# Side-chain swaps in a minibinder against a bacterial MABP domain-containing protein

The target is a bacterial MABP domain-containing protein.

Target sequence: MPNSKLAITNFTIQSIGSAGPQYEHGWEFFPTDLNATVRGNYIYCGFQQGTTDPVTEVNFIAYDGAQSAPIPGWEWSPEDLNKGAKGQYIYMYWRRGNGHKPITSMTFLVTSSSTPPQISGYTQVGCDLNKGAGGEYIWAYYSNTAQPFAFKKELFERA

Starting binder: MSKEIYIYLFEVEYKNKDGDLVRQPFELILEDENGKDLEPTSENILDAAEEELKKYAKSYDYDIKGKRFFVRVIQVLKVN

Predicted structure:
């Protein structure tokens, strides 16, 4: 049973040619394809959990040009989350400490509205992850209280 | 309140045609237009997982007939 003090301790971005995250030892993945509205690679946000040096802040920022380094003071993934689409380059940033509360979970929604919906227990952060691609919007959220796995894994069988 | 939406994020774990263990995420969106609570049951989740995997399999030469799979509900989100 997870300890209620578990928080996210690291992020990664996986860009792959087939649907579904490729799981590696020590990494879990949030289920939403962050590149859901375009042809090409699937993009998933991976995470690790623990009690030591948790992530406390996260952001998603759009630029007119590709970036080659993180914002000073922030960690990042160098993967453009809007890869393969026309429009802006979008990167995930995170950092630790600074007196902020640990982040315990994230979620992502694909919507048809330019206004991100509110999700109970979550705070919307960053830009539309599909910015400039037209059609649908992809919103990111973090929580300081929710856990990334709501229920235990159960075996289900169908003939 | 006119509408409540619950989003159930789940994943299906199965062996693909190459024998590799794959975990494929899916979502189920439930709307409660009149305040009626919509709670997932194991059967509702399993039905949704099977349907999503069937749709997915048409794109990827994967036959789910006679196969076992595991389902885990990852997140339950209330959208306001």

All structures and effects described here are computed predictions, not measurements.

## R23W, G66F and L77F

In the starting binder, R23 lies against target Y23 and pairs with E28, G66 grazes target A159, and L77 rests on target T107, I119 and Y122. Predicted binding is weaker with the three swaps, so the starting binder remains the working design. The mutant has no reliable placement on the target, leaving no contacts to show which aromatic ring is responsible.

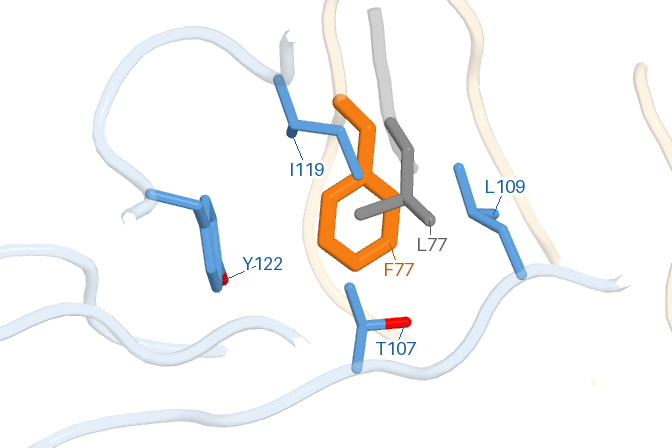
Binder swap L77F beside target T107, L109, I119 and Y122, with the old side chain gray, the new one orange and target residues blue. Here and below, any dashes link polar atoms that lie close in one sampled model; the text goes by what most predictions agree on, which may be fewer bonds.

## I7M, S42F and I74W

Binder I7 touches target L109 and binder I74 touches target F149, while S42 has no consistent partner. This mutant also comes out weaker in predicted binding and is set aside. Its position on the target is uncertain; the added bulk may be hard to accommodate, but that is a guess.

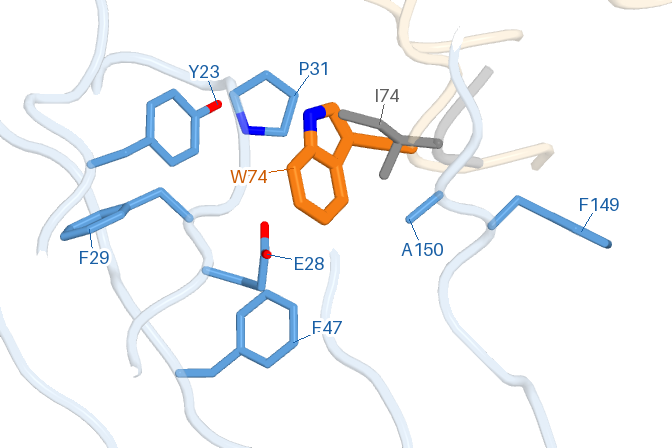
Binder swap I74W near target P31, F149 and A150.

## L9K, S42K, Y56H and R68F

Binder L9 sits against target P31, and R68 forms a salt bridge with target E157. Neither S42 nor Y56 makes lasting contact. Predicted binding strengthens, and this mutant becomes the working design.

K9 keeps the P31 contact and adds hydrogen bonds to target T32 and the F108 backbone. K42 pairs with target E154, F68 touches E157 without a salt bridge, and H56 remains unengaged. The lysines, whose long chains end in charged donors, plausibly supply the gain, though neither is tested alone.

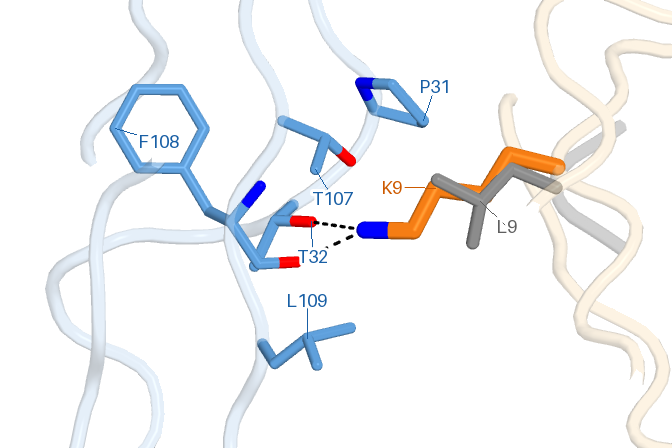
Binder swap L9K among target P31, T32, T107, F108 and L109.

## F68R and I74T

Binder F68 leans on target E157. Binder I74, in the third strand, contacts target P31 and F149 and makes a backbone hydrogen bond with A150. The pair gives stronger predicted binding and is carried forward.

The binder shifts on the target. R68 regains the E157 salt bridge and reaches A159, while T74 only brushes target Q147 through F149. Binder K9 now bonds to the target M106 backbone, and binder Q24 to that of F29. The gain may owe as much to this new seating as to either side chain.

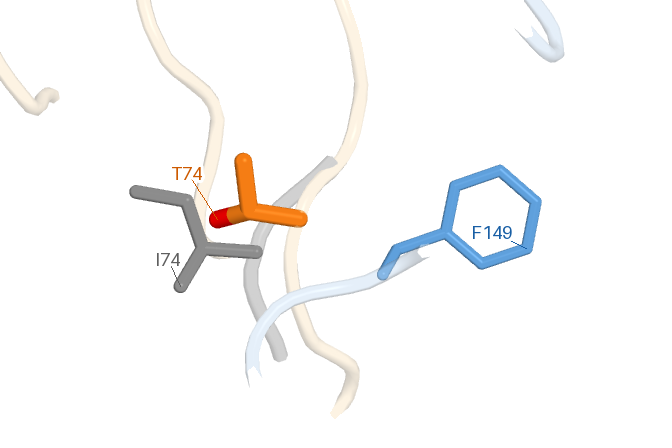
Binder swap I74T near target F149, with the old binder laid onto the new pose.

## P25L and K78Y

Binder P25 nestles against target F29 and F47, and K78 pairs with target S120 through its backbone. Predicted binding weakens, and both swaps are dropped.

Y78 preserves the backbone bond, and L25 trades target F29 for F30. Farther away, binder H56 loses the hold it has acquired on target A19 and G20. Proline's compact ring may fit the aromatic patch better, although K78Y could also contribute.

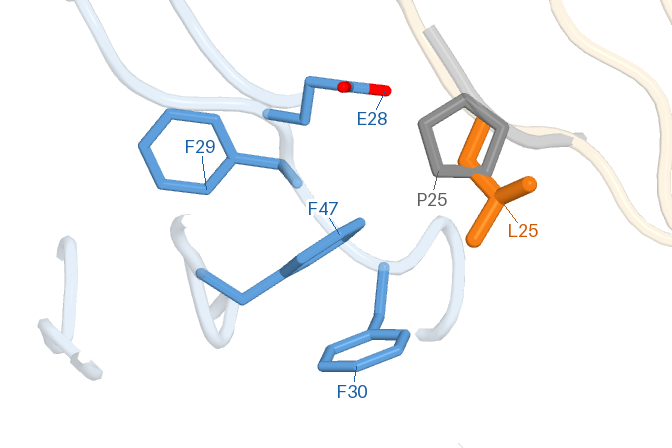
Binder swap P25L beside target E28, F29, F30 and F47.

## E50L, S59Q and R68Y

Binder E50 and R68 make salt bridges with target R158 and E157, respectively. Binder S59 hydrogen-bonds to the backbone of target A19, G20 and Y23. The result is much weaker predicted binding, and the working design stands.

The binder moves, L50 and Y68 touch their partners without charge pairing, and Q59 retains only the A19 bond. Losing two salt bridges and much of the grip on a target loop could account for the drop.

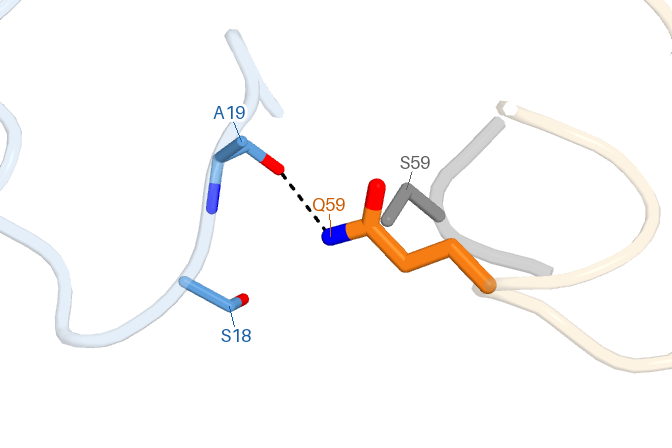
Binder swap S59Q near target S18 and A19, with the old binder laid onto the new pose.

## V22F, K42W and R72Y

Binder V22 contacts target Y23, K42 now lies on target F156, and R72 skims target K152 and E154. Predicted binding falls sharply, so none of these swaps is kept.

W42 spreads across target K152, E154 and F156, and Y72 meets K153, but F22 loses its partner. The binder shifts, giving up the bonds from its K9 and Q24 to target M106 and F29. The large rings seem to gain local contact at the expense of the overall fit.

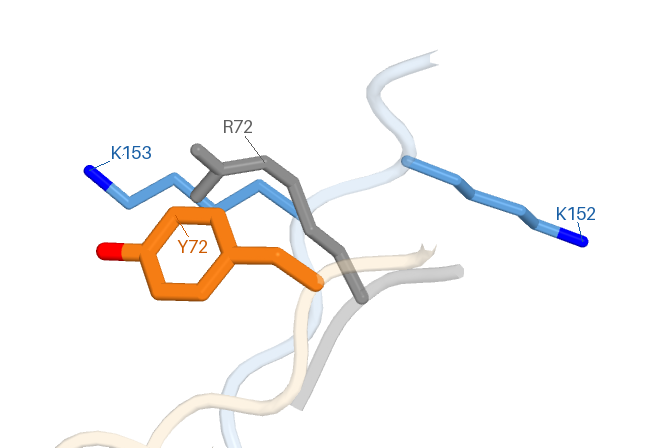
Binder swap R72Y beside target K152 and K153, with the old binder laid onto the new pose.

## D20E

Binder D20, in the second strand, only just reaches target Y23 and H25. With this single swap predicted binding is stronger, and the mutant takes over as the working design.

E20 hydrogen-bonds to target Y23, and binder R23 and Q24 settle against target E28. The charge is unchanged, so the likely advantage is reach: one more methylene brings the carboxylate to the tyrosine.

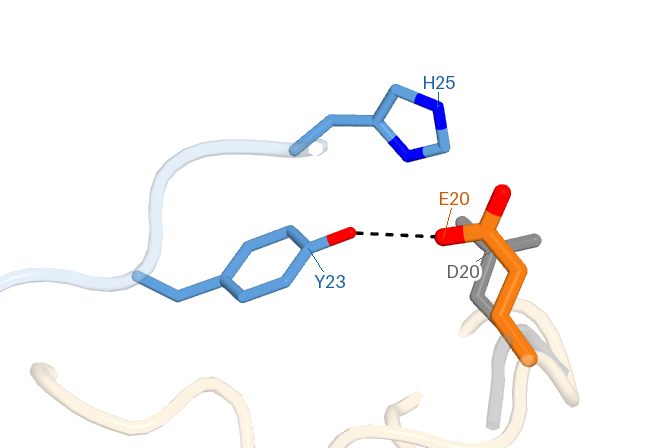
Binder swap D20E next to target Y23 and H25.

## E27Q, T41V and S59N

Binder E27 lies on target P31 and hydrogen-bonds to T107, while T41 has no regular contact. Binder S59 touches target G20 and pairs backbones with Y23. Together the swaps strengthen predicted binding, and all three join the working design.

N59 keeps the serine's contacts and adds bonds to the backbone of target S18, A19 and G20 and to the S18 side chain. Q27 bonds to the target F108 backbone, and V41 stays clear of the interface. Asparagine's short amide appears well matched to this loop, where the longer glutamine made just one bond, but the credit cannot be divided.

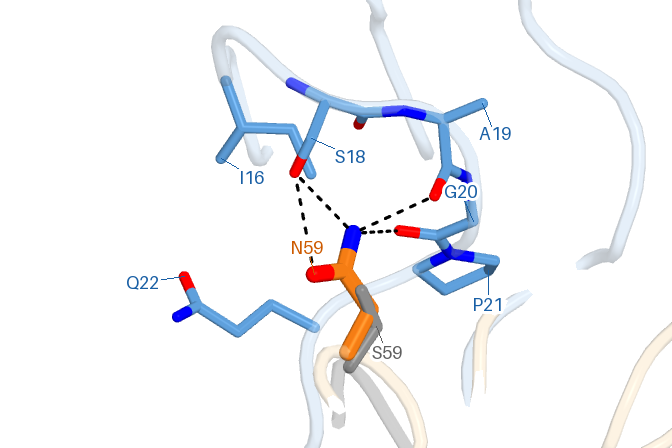
Binder swap S59N against target I16 and the S18 to Q22 loop.

## R72D

In the working design, binder R72 now lies along target K153 and L155. Reversing its charge makes predicted binding far weaker, and the arginine stays.

D72 scarcely reaches target K153 and E154, and binder K9 loses its bonds to target S105 and M106. Aspartate probably lacks the length to cover this surface, and its charge may sit poorly near E154.

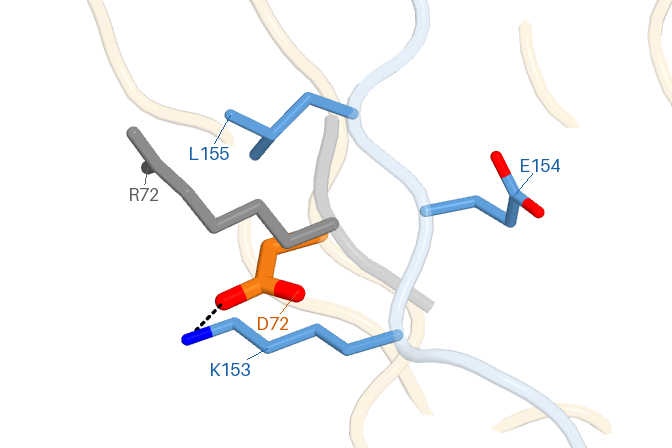
Binder swap R72D beside target K153, E154 and L155, with the old binder laid onto the new pose.

## I7L and N80Y

Binder I7 bridges target L109 and I119. The binder's terminal N80 pairs backbones with target Q118 and hydrogen-bonds to S120. Predicted binding is much weaker for this mutant, which is discarded.

L7 reaches only L109, and Y80 keeps the backbone pairing but replaces the S120 bond with simple packing. Binder H56 also leaves target A19 and G20. Either isoleucine's shape or asparagine's amide may be what is missed.

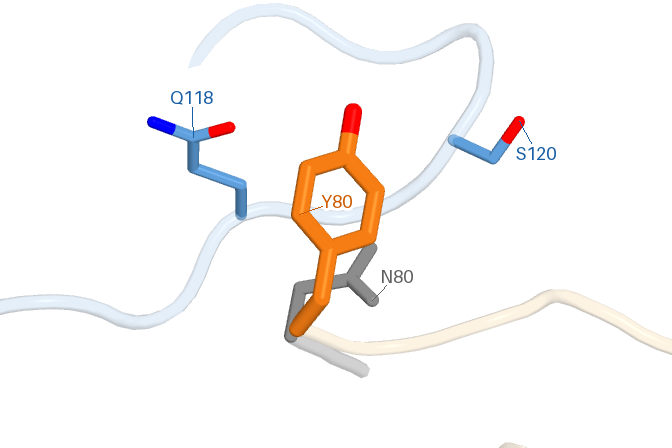
Binder swap N80Y alongside target Q118 and S120.

## Q75E

Binder Q75, in the third strand, hydrogen-bonds to target Y122. Although glutamate is nearly the same shape, predicted binding weakens greatly, and the swap is not kept.

E75 still bonds to Y122 and adds contact with target P148, while binder N59 loses its contacts with target S18. The local contacts do not explain so large a loss. One possibility is the cost of partly burying a charge that has no positive partner.

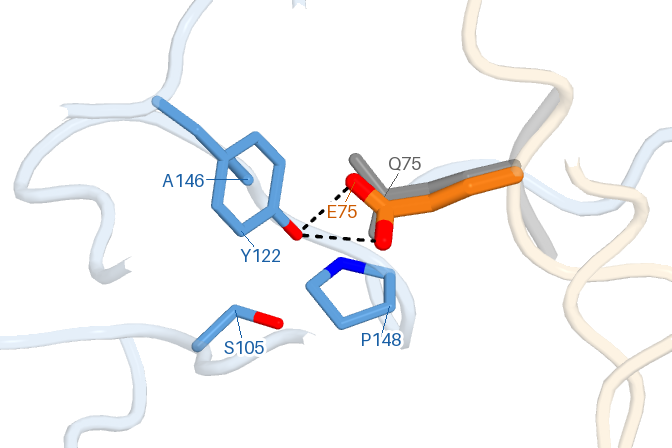
Binder swap Q75E among target S105, Y122, A146 and P148.

## D47L, N59I, Y60I and L77P

Binder D47 pairs with target R158, N59 grips the target loop at S18 to G20, and Y60 rests on target P21. Binder L77 contacts target I119 and Y122. Far weaker predicted binding follows, leaving the working design unchanged.

No dependable bound arrangement emerges. The swaps remove a charge and a bonding amide and put proline into a strand, any of which could be disruptive.

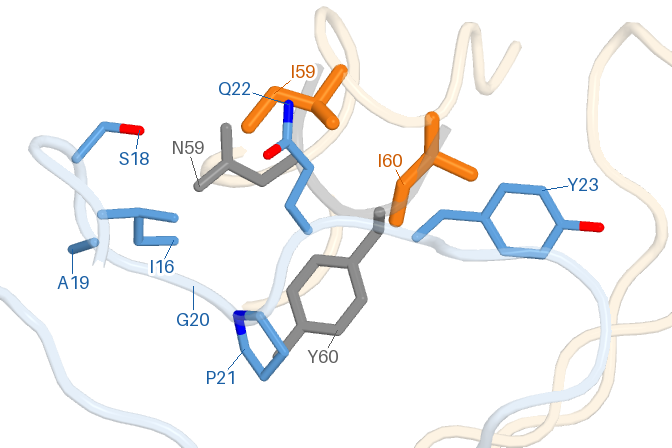
Binder swaps N59I and Y60I near target I16 and S18 to Y23, with the mutant laid onto the earlier design's pose.

## E52L and L77V

Binder E52 makes only glancing contact with target G20, whereas L77 lies against target I119 and Y122. Here too predicted binding is much weaker, and the mutant is dropped.

Its placement is again unresolved, as in both other mutants that replace L77. Leucine's size and shape may therefore matter, though this position never changes alone.

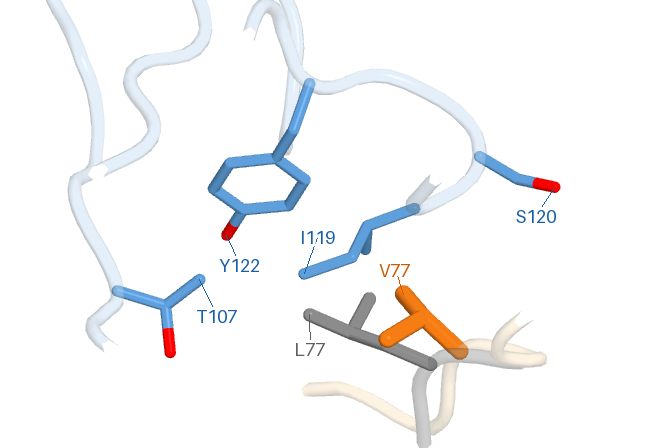
Binder swap L77V near target T107, I119, S120 and Y122.

## D61Q, F69I, R72Q and K78T

Binder D61 touches target Y23, and F69 both lies against target R158 and pairs with its backbone. Binder R72 covers target K153 and L155, and K78 pairs backbones with target S120. These swaps leave predicted binding far weaker and are not adopted.

T78 keeps its backbone bond, but Q61 disengages and Q72 touches only K153. As the binder shifts, I69 pairs with target F156 instead of R158. This altered strand pairing may contribute to the loss.

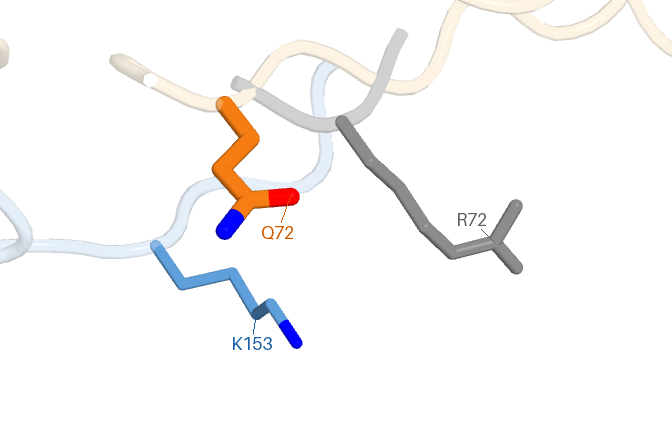
Binder swap R72Q next to target K153, with the old binder laid onto the new pose.

## E11Q, H56L, F69L and Q75L

Binder E11 sits close to the like charge of target E28, and H56 holds target A19 and G20. Binder F69 lies on target R158, and Q75 bonds to target Y122. Predicted binding drops steeply, so the working design is retained.

Q11 removes the charge conflict, but L56 loses the loop, L69 keeps only its backbone bond, and L75 merely grazes Y122. Binder N59 also loses bonds to target S18 and A19. These losses apparently outweigh any relief of repulsion.

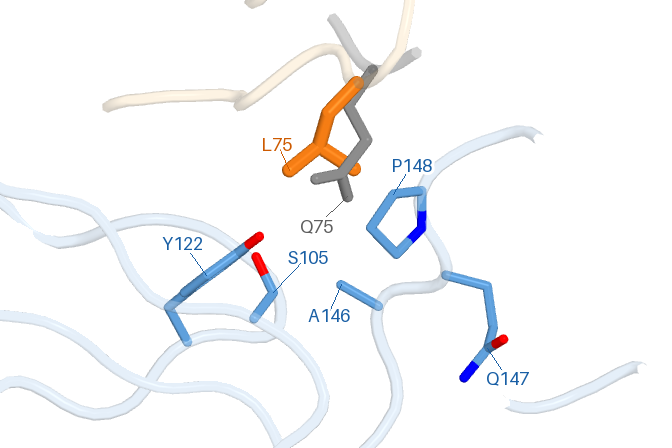
Binder swap Q75L among target S105, Y122 and A146 to P148.

## What this target wants from a binder

The best design overall carries L9K, D20E, E27Q, T41V, S42K, Y56H, S59N and I74T, with R68 restored. Its modelled interface is confident, and its predicted binding is far stronger than the starting binder's.

Final binder: MSKEIYIYKFEVEYKNKDGELVRQPFQLILEDENGKDLEPVKENILDAAEEELKKHAKNYDYDIKGKRFFVRVTQVLKVN

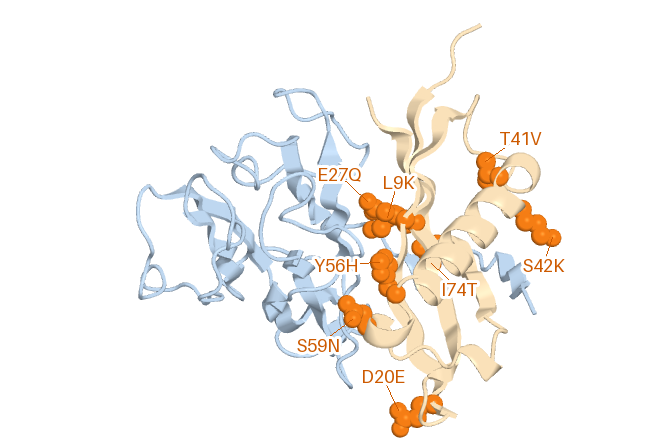
The final complex, with the target pale blue, the binder pale orange and side chains that differ from the start as orange spheres.

The predictions favor a third strand that pairs backbones with two target segments: binder F69 and V71 with target R158 and F156, and binder K78 and N80 with target S120 and Q118. Nonpolar side chains support this, with binder I7, L77 and V79 on the target patch of L109, P117, I119 and Y122, binder P25 on target F29 and F47, and binder L46 on target F156. Acidic binder residues at 43, 47 and 50 surround target R158.

Exposed target backbone appears to suit polar side chains: binder K9 and Q27 along target S105 to F108, and binder H56 and N59 on the S18 to G20 loop. Single swaps give the clearest preferences, for a long arginine at binder 72, a neutral glutamine at 75, and glutamate over aspartate at 20, although the E20 bond to target Y23 is not a steady feature of the final model.

The predictions argue against acids at binder 72 and 75. Less firmly, since these swaps come in groups, they disfavor replacing L77, adding several bulky rings, or exchanging salt bridges and hydrogen bonds for nonpolar contact.